User: How can a nanobody grip a helical surface where greasy side chains sit among charged ones? The target is a CC-NBS-LRR class disease resistance protein from almond, Prunus dulcis.

Target sequence: MANLAKLEFAALDLSGDNYLSWVLDAKIHLRANGLGQTIVDENDASPEENAKAMIFLRRHIHEALKSEYVVVDEPLVLWKALGERYDHQRTVTLPRARYE

Starting nanobody: QVKLEESGGGSVQAGGSLRLSCAASGHTYGNTLMGWFRQVPGKEREGVARIFTSDGTTWYADSVRDRFTISQDNAKNTVYLQMNSLKLEDTAIYYCTLFEIDLPGADIKSDVWGQGTQVTVSS

Model: It has to cover nonpolar groups without stranding charges away from water or a partner. All structures and binding outcomes here come from computation, not measurement. Each step modifies the best design so far.

User: Does the Asp111His variant hold onto the target as well as before?

Model: No, it is predicted to hold on less well. In CDR3, Asp111 lies against target Arg31 and forms a salt bridge with it. Histidine lacks the negative charge, which may explain why the variant has no reliable pose. Asp111 stays.

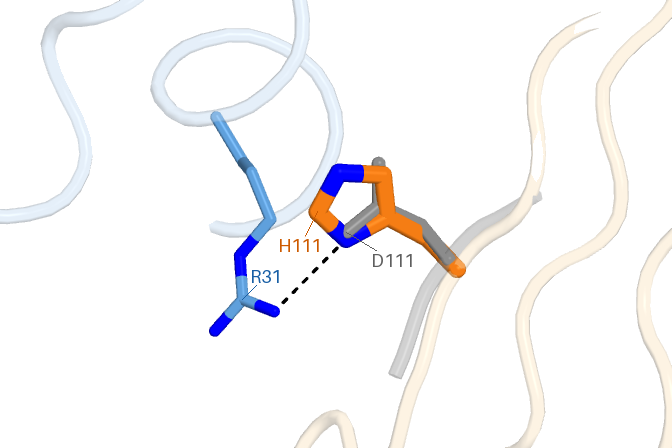
Asp111His beside target Arg31, with the old side chain gray, the new one orange and target residues blue. Here and below, any dashes link polar atoms that lie close in one sampled model; the text follows the consensus of the predictions, so the two can differ.

User: Rank Phe52Trp against the best design so far: which binds more strongly?

Model: The variant is predicted to be stronger, and it carries forward. This CDR2 position keeps touching target Leu24 and trades target Ala97 for Pro95. The larger ring plausibly covers more nonpolar surface, outweighing a lost backbone hydrogen bond from binder Gly47 to target His29.

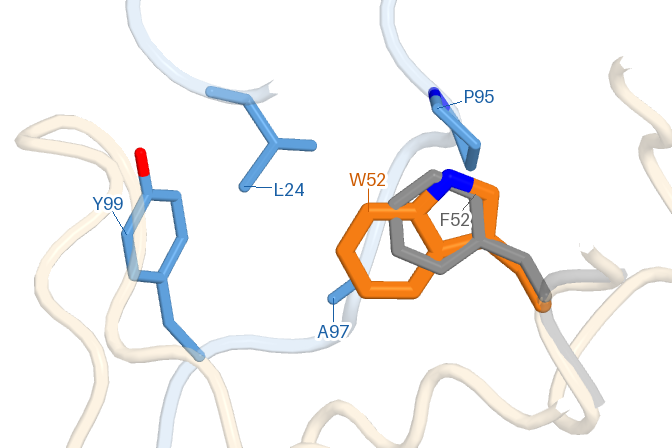
Phe52Trp with target Leu24, Pro95, Ala97 and Tyr99.

User: True or false: Ile108Asp would cost some binding.

Model: True, the predicted loss is large. Ile108 in CDR3 nestles against target Lys27, Ile28 and Arg31, whereas the aspartate variant cannot be placed confidently. Despite its positive charges, this patch seems to want a hydrophobic partner for its carbon chains.

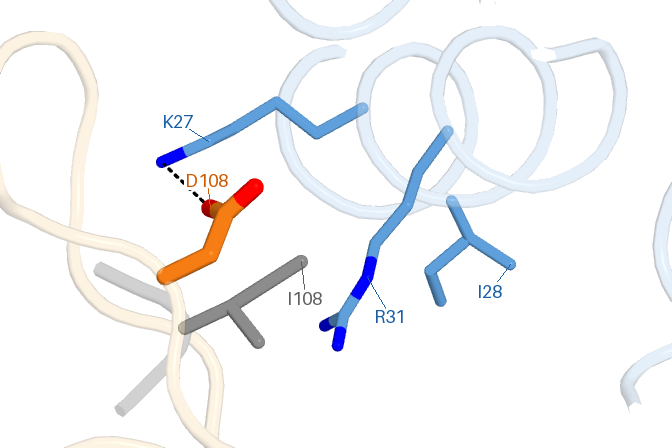
Ile108Asp with target Lys27, Ile28 and Arg31.

User: Does Phe99Val represent an improvement?

Model: No, a large predicted regression. Phe99 in CDR3 rests on target Ile28, which valine is probably too short to reach. The binder shifts, losing the backbone hydrogen bond from its Gly105 to target Lys27 and the packing of its Asp111 against target Arg31.

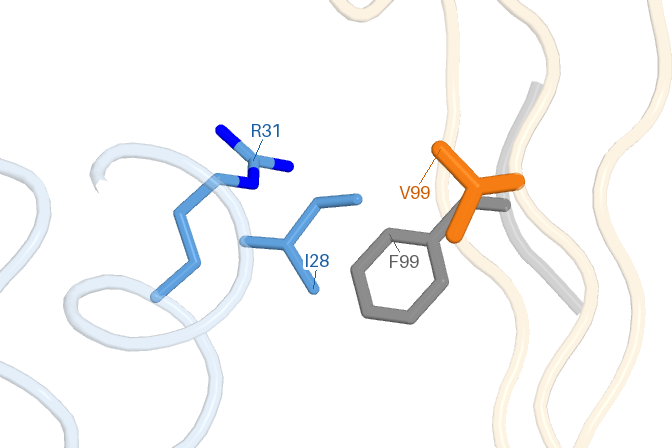
Phe99Val with target Ile28 and Arg31.

User: Would Ile108Trp with Asp111Leu make binding worse or better?

Model: Far worse in the prediction, with no dependable pose. A bulky ring replaces the isoleucine fitted against target Lys27, Ile28 and Arg31, and leucine cannot keep the salt bridge to that arginine. Either could be responsible.

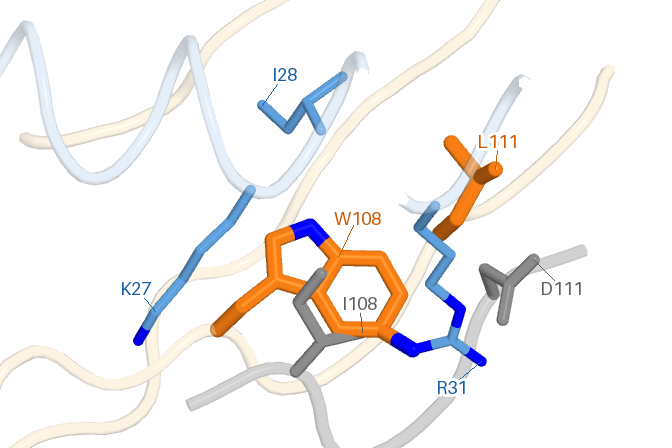
Ile108Trp and Asp111Leu with target Lys27, Ile28 and Arg31.

User: With Thr57Leu and Asp107Ser, does the binder hold on as well?

Model: No, its predicted hold is much weaker. Position 57 in CDR2 moves from target Pro95 to Tyr99, while position 107 in CDR3 gives up its salt bridge and only grazes target Lys27. That loss is a plausible cause, though untested alone. A new bridge from binder Asp55 to target Arg98 does not rescue the pair.

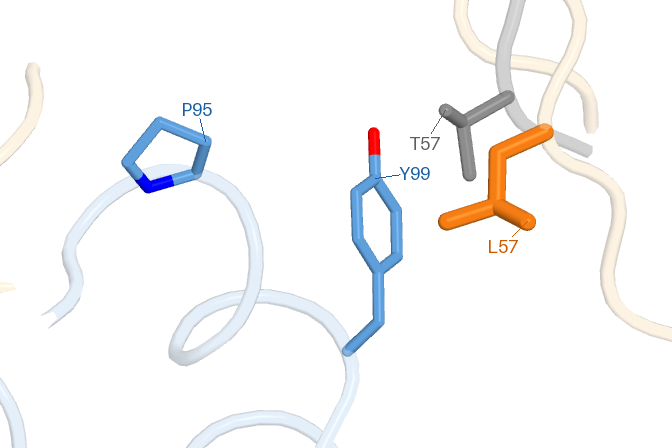
Thr57Leu with target Pro95 and Tyr99.

User: Which binds more strongly, Thr57Ser with Phe99Trp or the best design so far?

Model: The variant appears stronger in the model, so both substitutions are kept. Ser57 lets go of target Pro95, but Trp99 spans target Ile28 and Arg31, where phenylalanine reaches only the former. Framework Glu46 also gains a salt bridge to target Lys6. The broader ring may drive the gain, although neither substitution is isolated.

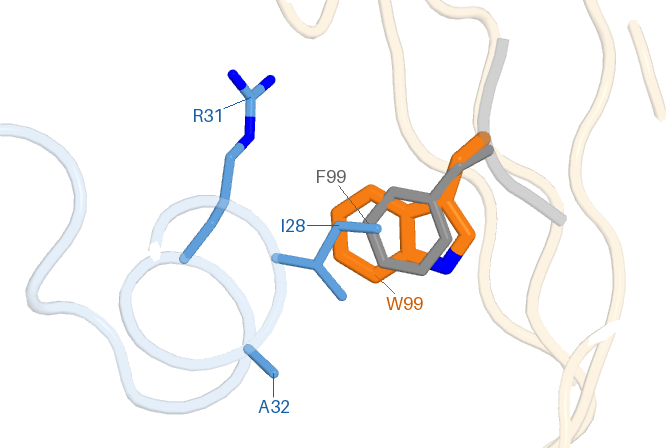
Phe99Trp with target Ile28, Arg31 and Ala32.

User: True or false: Leu33Val would cost some binding.

Model: True, computed binding drops. Leu33 in CDR1 brushes target Leu24 and Ile28, and the shorter valine makes no lasting contact. Even light coverage of this greasy patch appears useful.

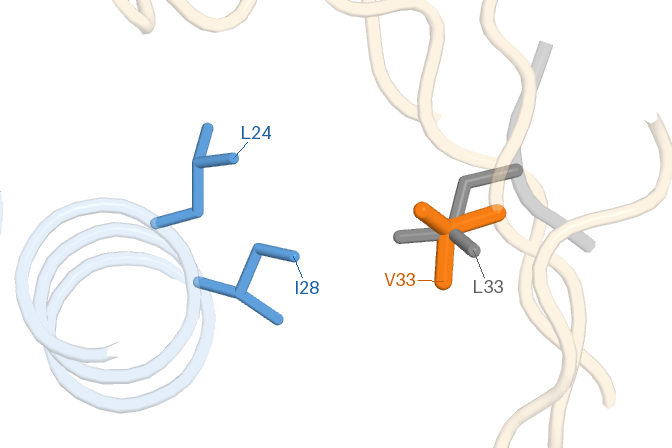
Leu33Val with target Leu24 and Ile28.

User: Is Leu33Val together with Pro104Ala an improvement?

Model: No, a predicted regression. Val33 again loses touch with the target, and position 104 in CDR3 swaps a faint contact with target Leu20 for one with Arg90. The binder shifts, its Trp59 meeting target Glu8 and its Ala106 leaving target Leu24. The previous step suggests valine alone could explain the decline.

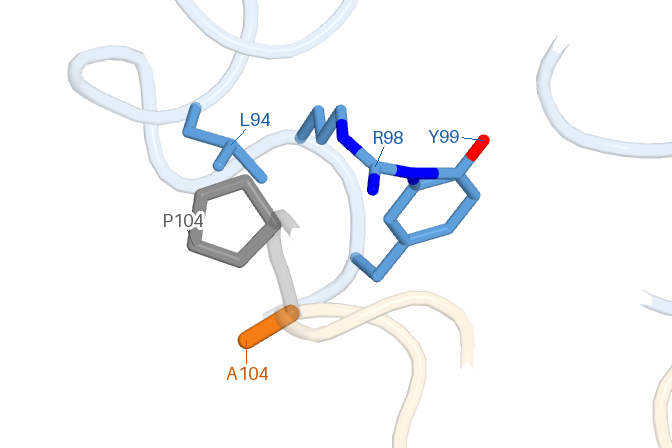
Pro104Ala with target Leu94, Arg98 and Tyr99.

User: Hypothetically, would Leu103Ile with Ile108Glu be worse or better?

Model: Much worse, by prediction, and no trustworthy pose emerges. Leu103 in CDR3 has no stable contact to lose, so suspicion falls on glutamate. Like aspartate, it puts a charge where isoleucine lies against target Lys27, Ile28 and Arg31.

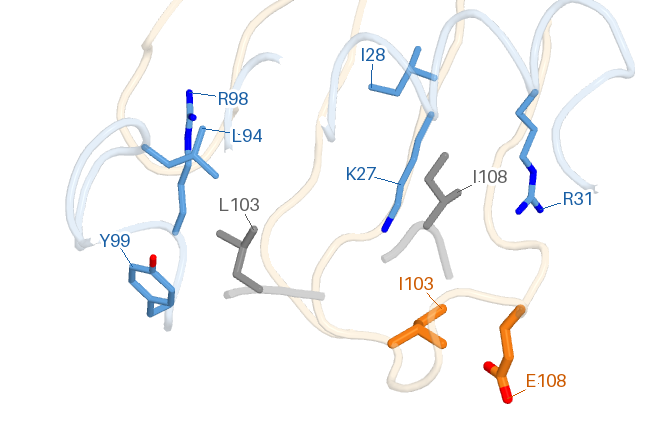
Ile108Glu and Leu103Ile laid onto the earlier pose, with target Lys27, Ile28, Arg31, Leu94, Arg98 and Tyr99.

User: Does the variant with only Pro104Ala hold on as well as before?

Model: Yes, about as well in the model, though it is not adopted. Its light contact again moves from target Leu20 to Arg90, while binder Trp59 gains target Glu8 and binder Ala106 loses target Leu24. This supports blaming valine in the earlier pair.

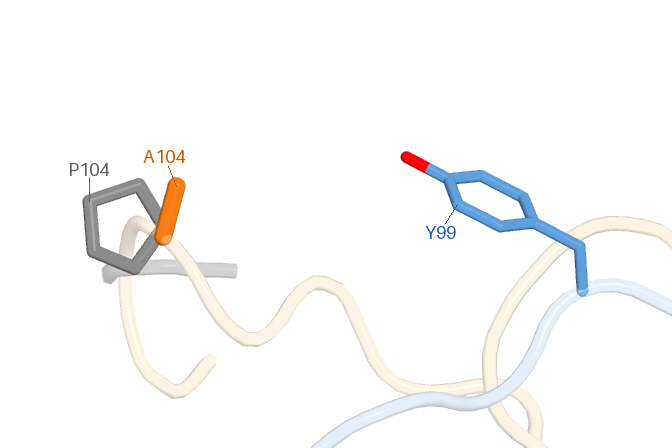
Pro104Ala with target Tyr99.

User: How does the combination of Ile101Met, Pro104Leu and Asp111Trp rank?

Model: The best design so far is predicted to bind far more strongly. In its CDR3, Ile101 presses on target Leu24, Pro104 skims target Leu20, and Asp111 pairs with target Arg31. The variant finds no convincing pose. That echoes the other Asp111 replacements, but three simultaneous changes obscure the cause.

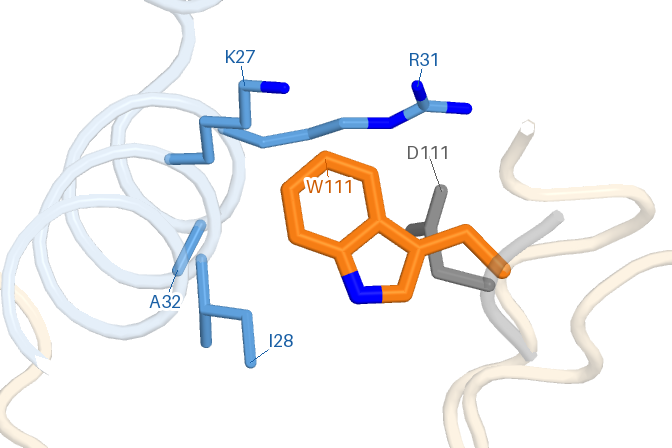
Asp111Trp laid onto the earlier pose, with target Lys27, Ile28, Arg31 and Ala32.

User: True or false: Asn31His with Ile108Tyr would cost some binding.

Model: True, and the computed loss is large. Binder position 31, in CDR1, has no persistent contact either way. Tyr108 keeps target Arg31 but loses Lys27 and Ile28, suggesting that a ring fits poorly here. Binder Glu46 also loses its bridge to target Lys6, and binder Ala106 its backbone hydrogen bond to target Lys27, although binder Trp59 picks up target Glu8.

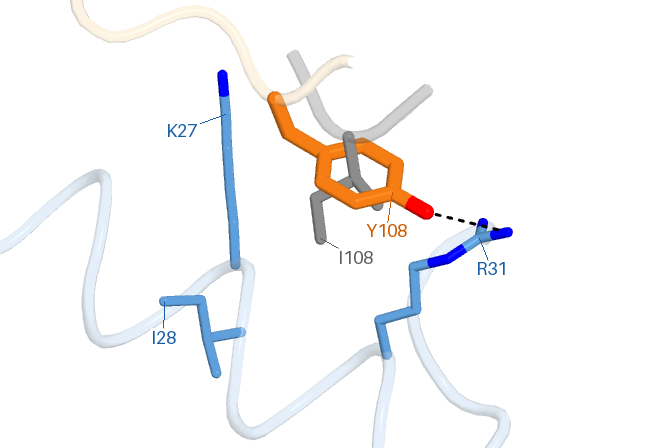
Ile108Tyr with target Lys27, Ile28 and Arg31.

User: Does Trp52Asn improve binding?

Model: No, it is a predicted regression. Trp52 now sits against target Leu24 and Leu94, and the small, polar asparagine holds neither. Binder Ile108 gains a backbone hydrogen bond to target Arg31, apparently too little to replace that hydrophobic contact.

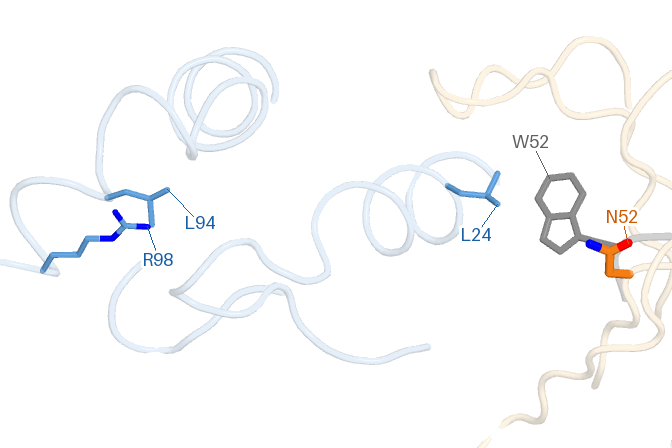
Trp52Asn with target Leu24, Leu94 and Arg98.

User: Would Ser110Lys make the binder worse or better?

Model: Neither, according to the prediction, so serine stays. Ser110 in CDR3 only grazes target Arg31, and lysine settles on no target residue. There seems to be little at stake here.

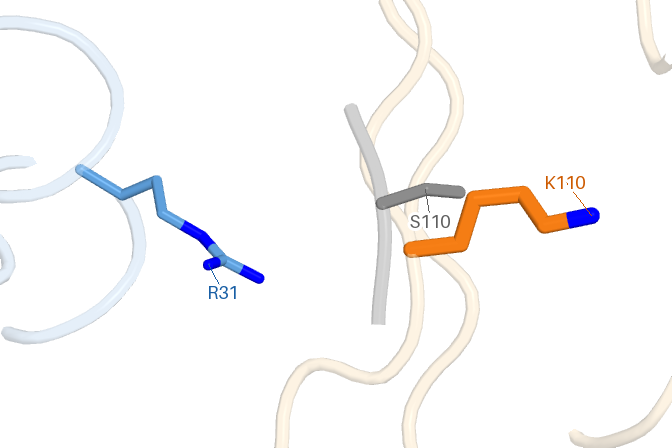
Ser110Lys with target Arg31.

User: With Leu33Ile, Gly105Asp and Asp107Tyr, does it still hold on as well?

Model: No, it is expected to hold on far less well, and its pose is uncertain. The substitutions alter Leu33, which brushes target Leu24 and Ile28, and two CDR3 links to target Lys27: the Gly105 backbone hydrogen bond and the Asp107 salt bridge. Losing that bridge again accompanies a large decline, but the other changes may contribute.

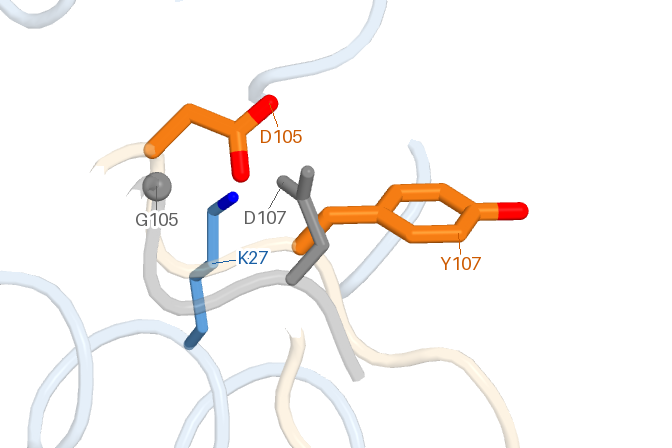
Gly105Asp and Asp107Tyr with target Lys27.

User: Rank Ser57Lys, Pro104Ser and Gly105Glu together against the best design so far.

Model: The variant is predicted to be stronger, and all three are kept. Lys57, like serine, has no settled contact. Ser104 trades a faint touch on target Leu20 for one on Arg90. Glu105 loses glycine's backbone hydrogen bond to target Lys27 and only skims that lysine and Arg90. The pose shifts, moving binder Ala106 from target Leu24 to Val23. Glutamate may suit its positive surroundings, but these contacts do not clearly explain the gain.

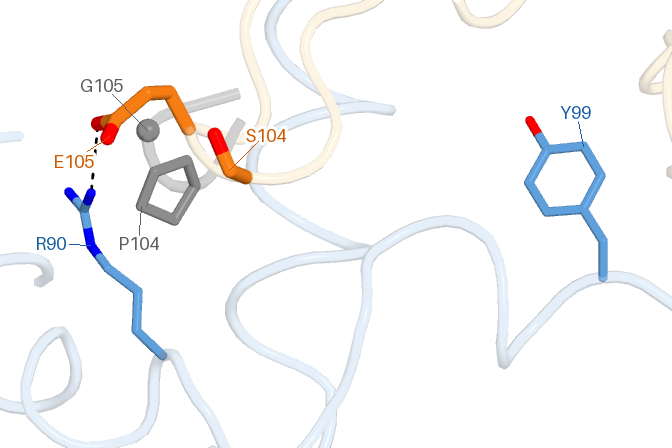
Pro104Ser and Gly105Glu with target Arg90 and Tyr99.

User: Which design is best overall?

Model: That one, which differs from the start by Phe52Trp, Thr57Lys, Phe99Trp, Pro104Ser and Gly105Glu. It is predicted to bind far better than the starting nanobody, with a confidently modelled interface.

Final sequence: QVKLEESGGGSVQAGGSLRLSCAASGHTYGNTLMGWFRQVPGKEREGVARIWTSDGKTWYADSVRDRFTISQDNAKNTVYLQMNSLKLEDTAIYYCTLWEIDLSEADIKSDVWGQGTQVTVSS

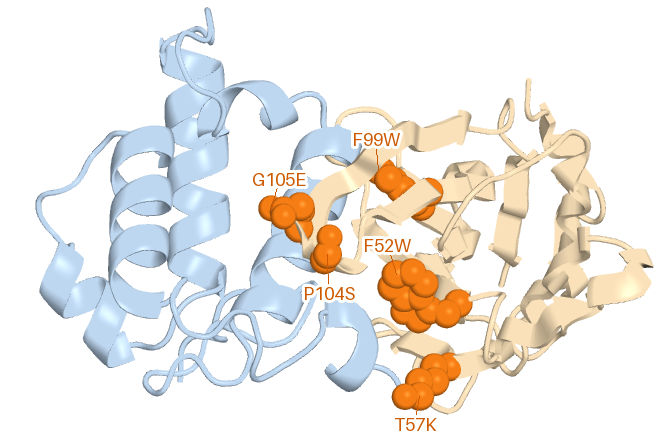
The whole final complex, target pale blue and binder pale orange, with side chains that differ from the start as orange spheres.

User: What does this target want from a binder?

Model: The predictions favor hydrophobic cover along its helix. That means tryptophan at binder position 52 over target Leu24, with binder Ile101 alongside, tryptophan at 99 across target Ile28 and Arg31, and isoleucine at 108 against target Lys27, Ile28 and Arg31. Leucine is preferred to valine at binder position 33.

Around that core they favor matched charges: binder Asp107 with target Lys27, and binder Asp111 with target Arg31. Binder Arg50 and Glu46 pair with target Asp25 and Lys6 respectively, and framework Phe37, Arg45 and Trp113 gather around target Ala32, though no step tests these five.

The predictions argue against shrinking the rings at binder positions 52 and 99, putting an acid or an aromatic at 108, or removing the aspartates at 107 and 111. The evidence on Asp107 and on aromatics at 108 comes only from combined substitutions. Binder positions 57, 104 and 110 appear to leave the most room for variation.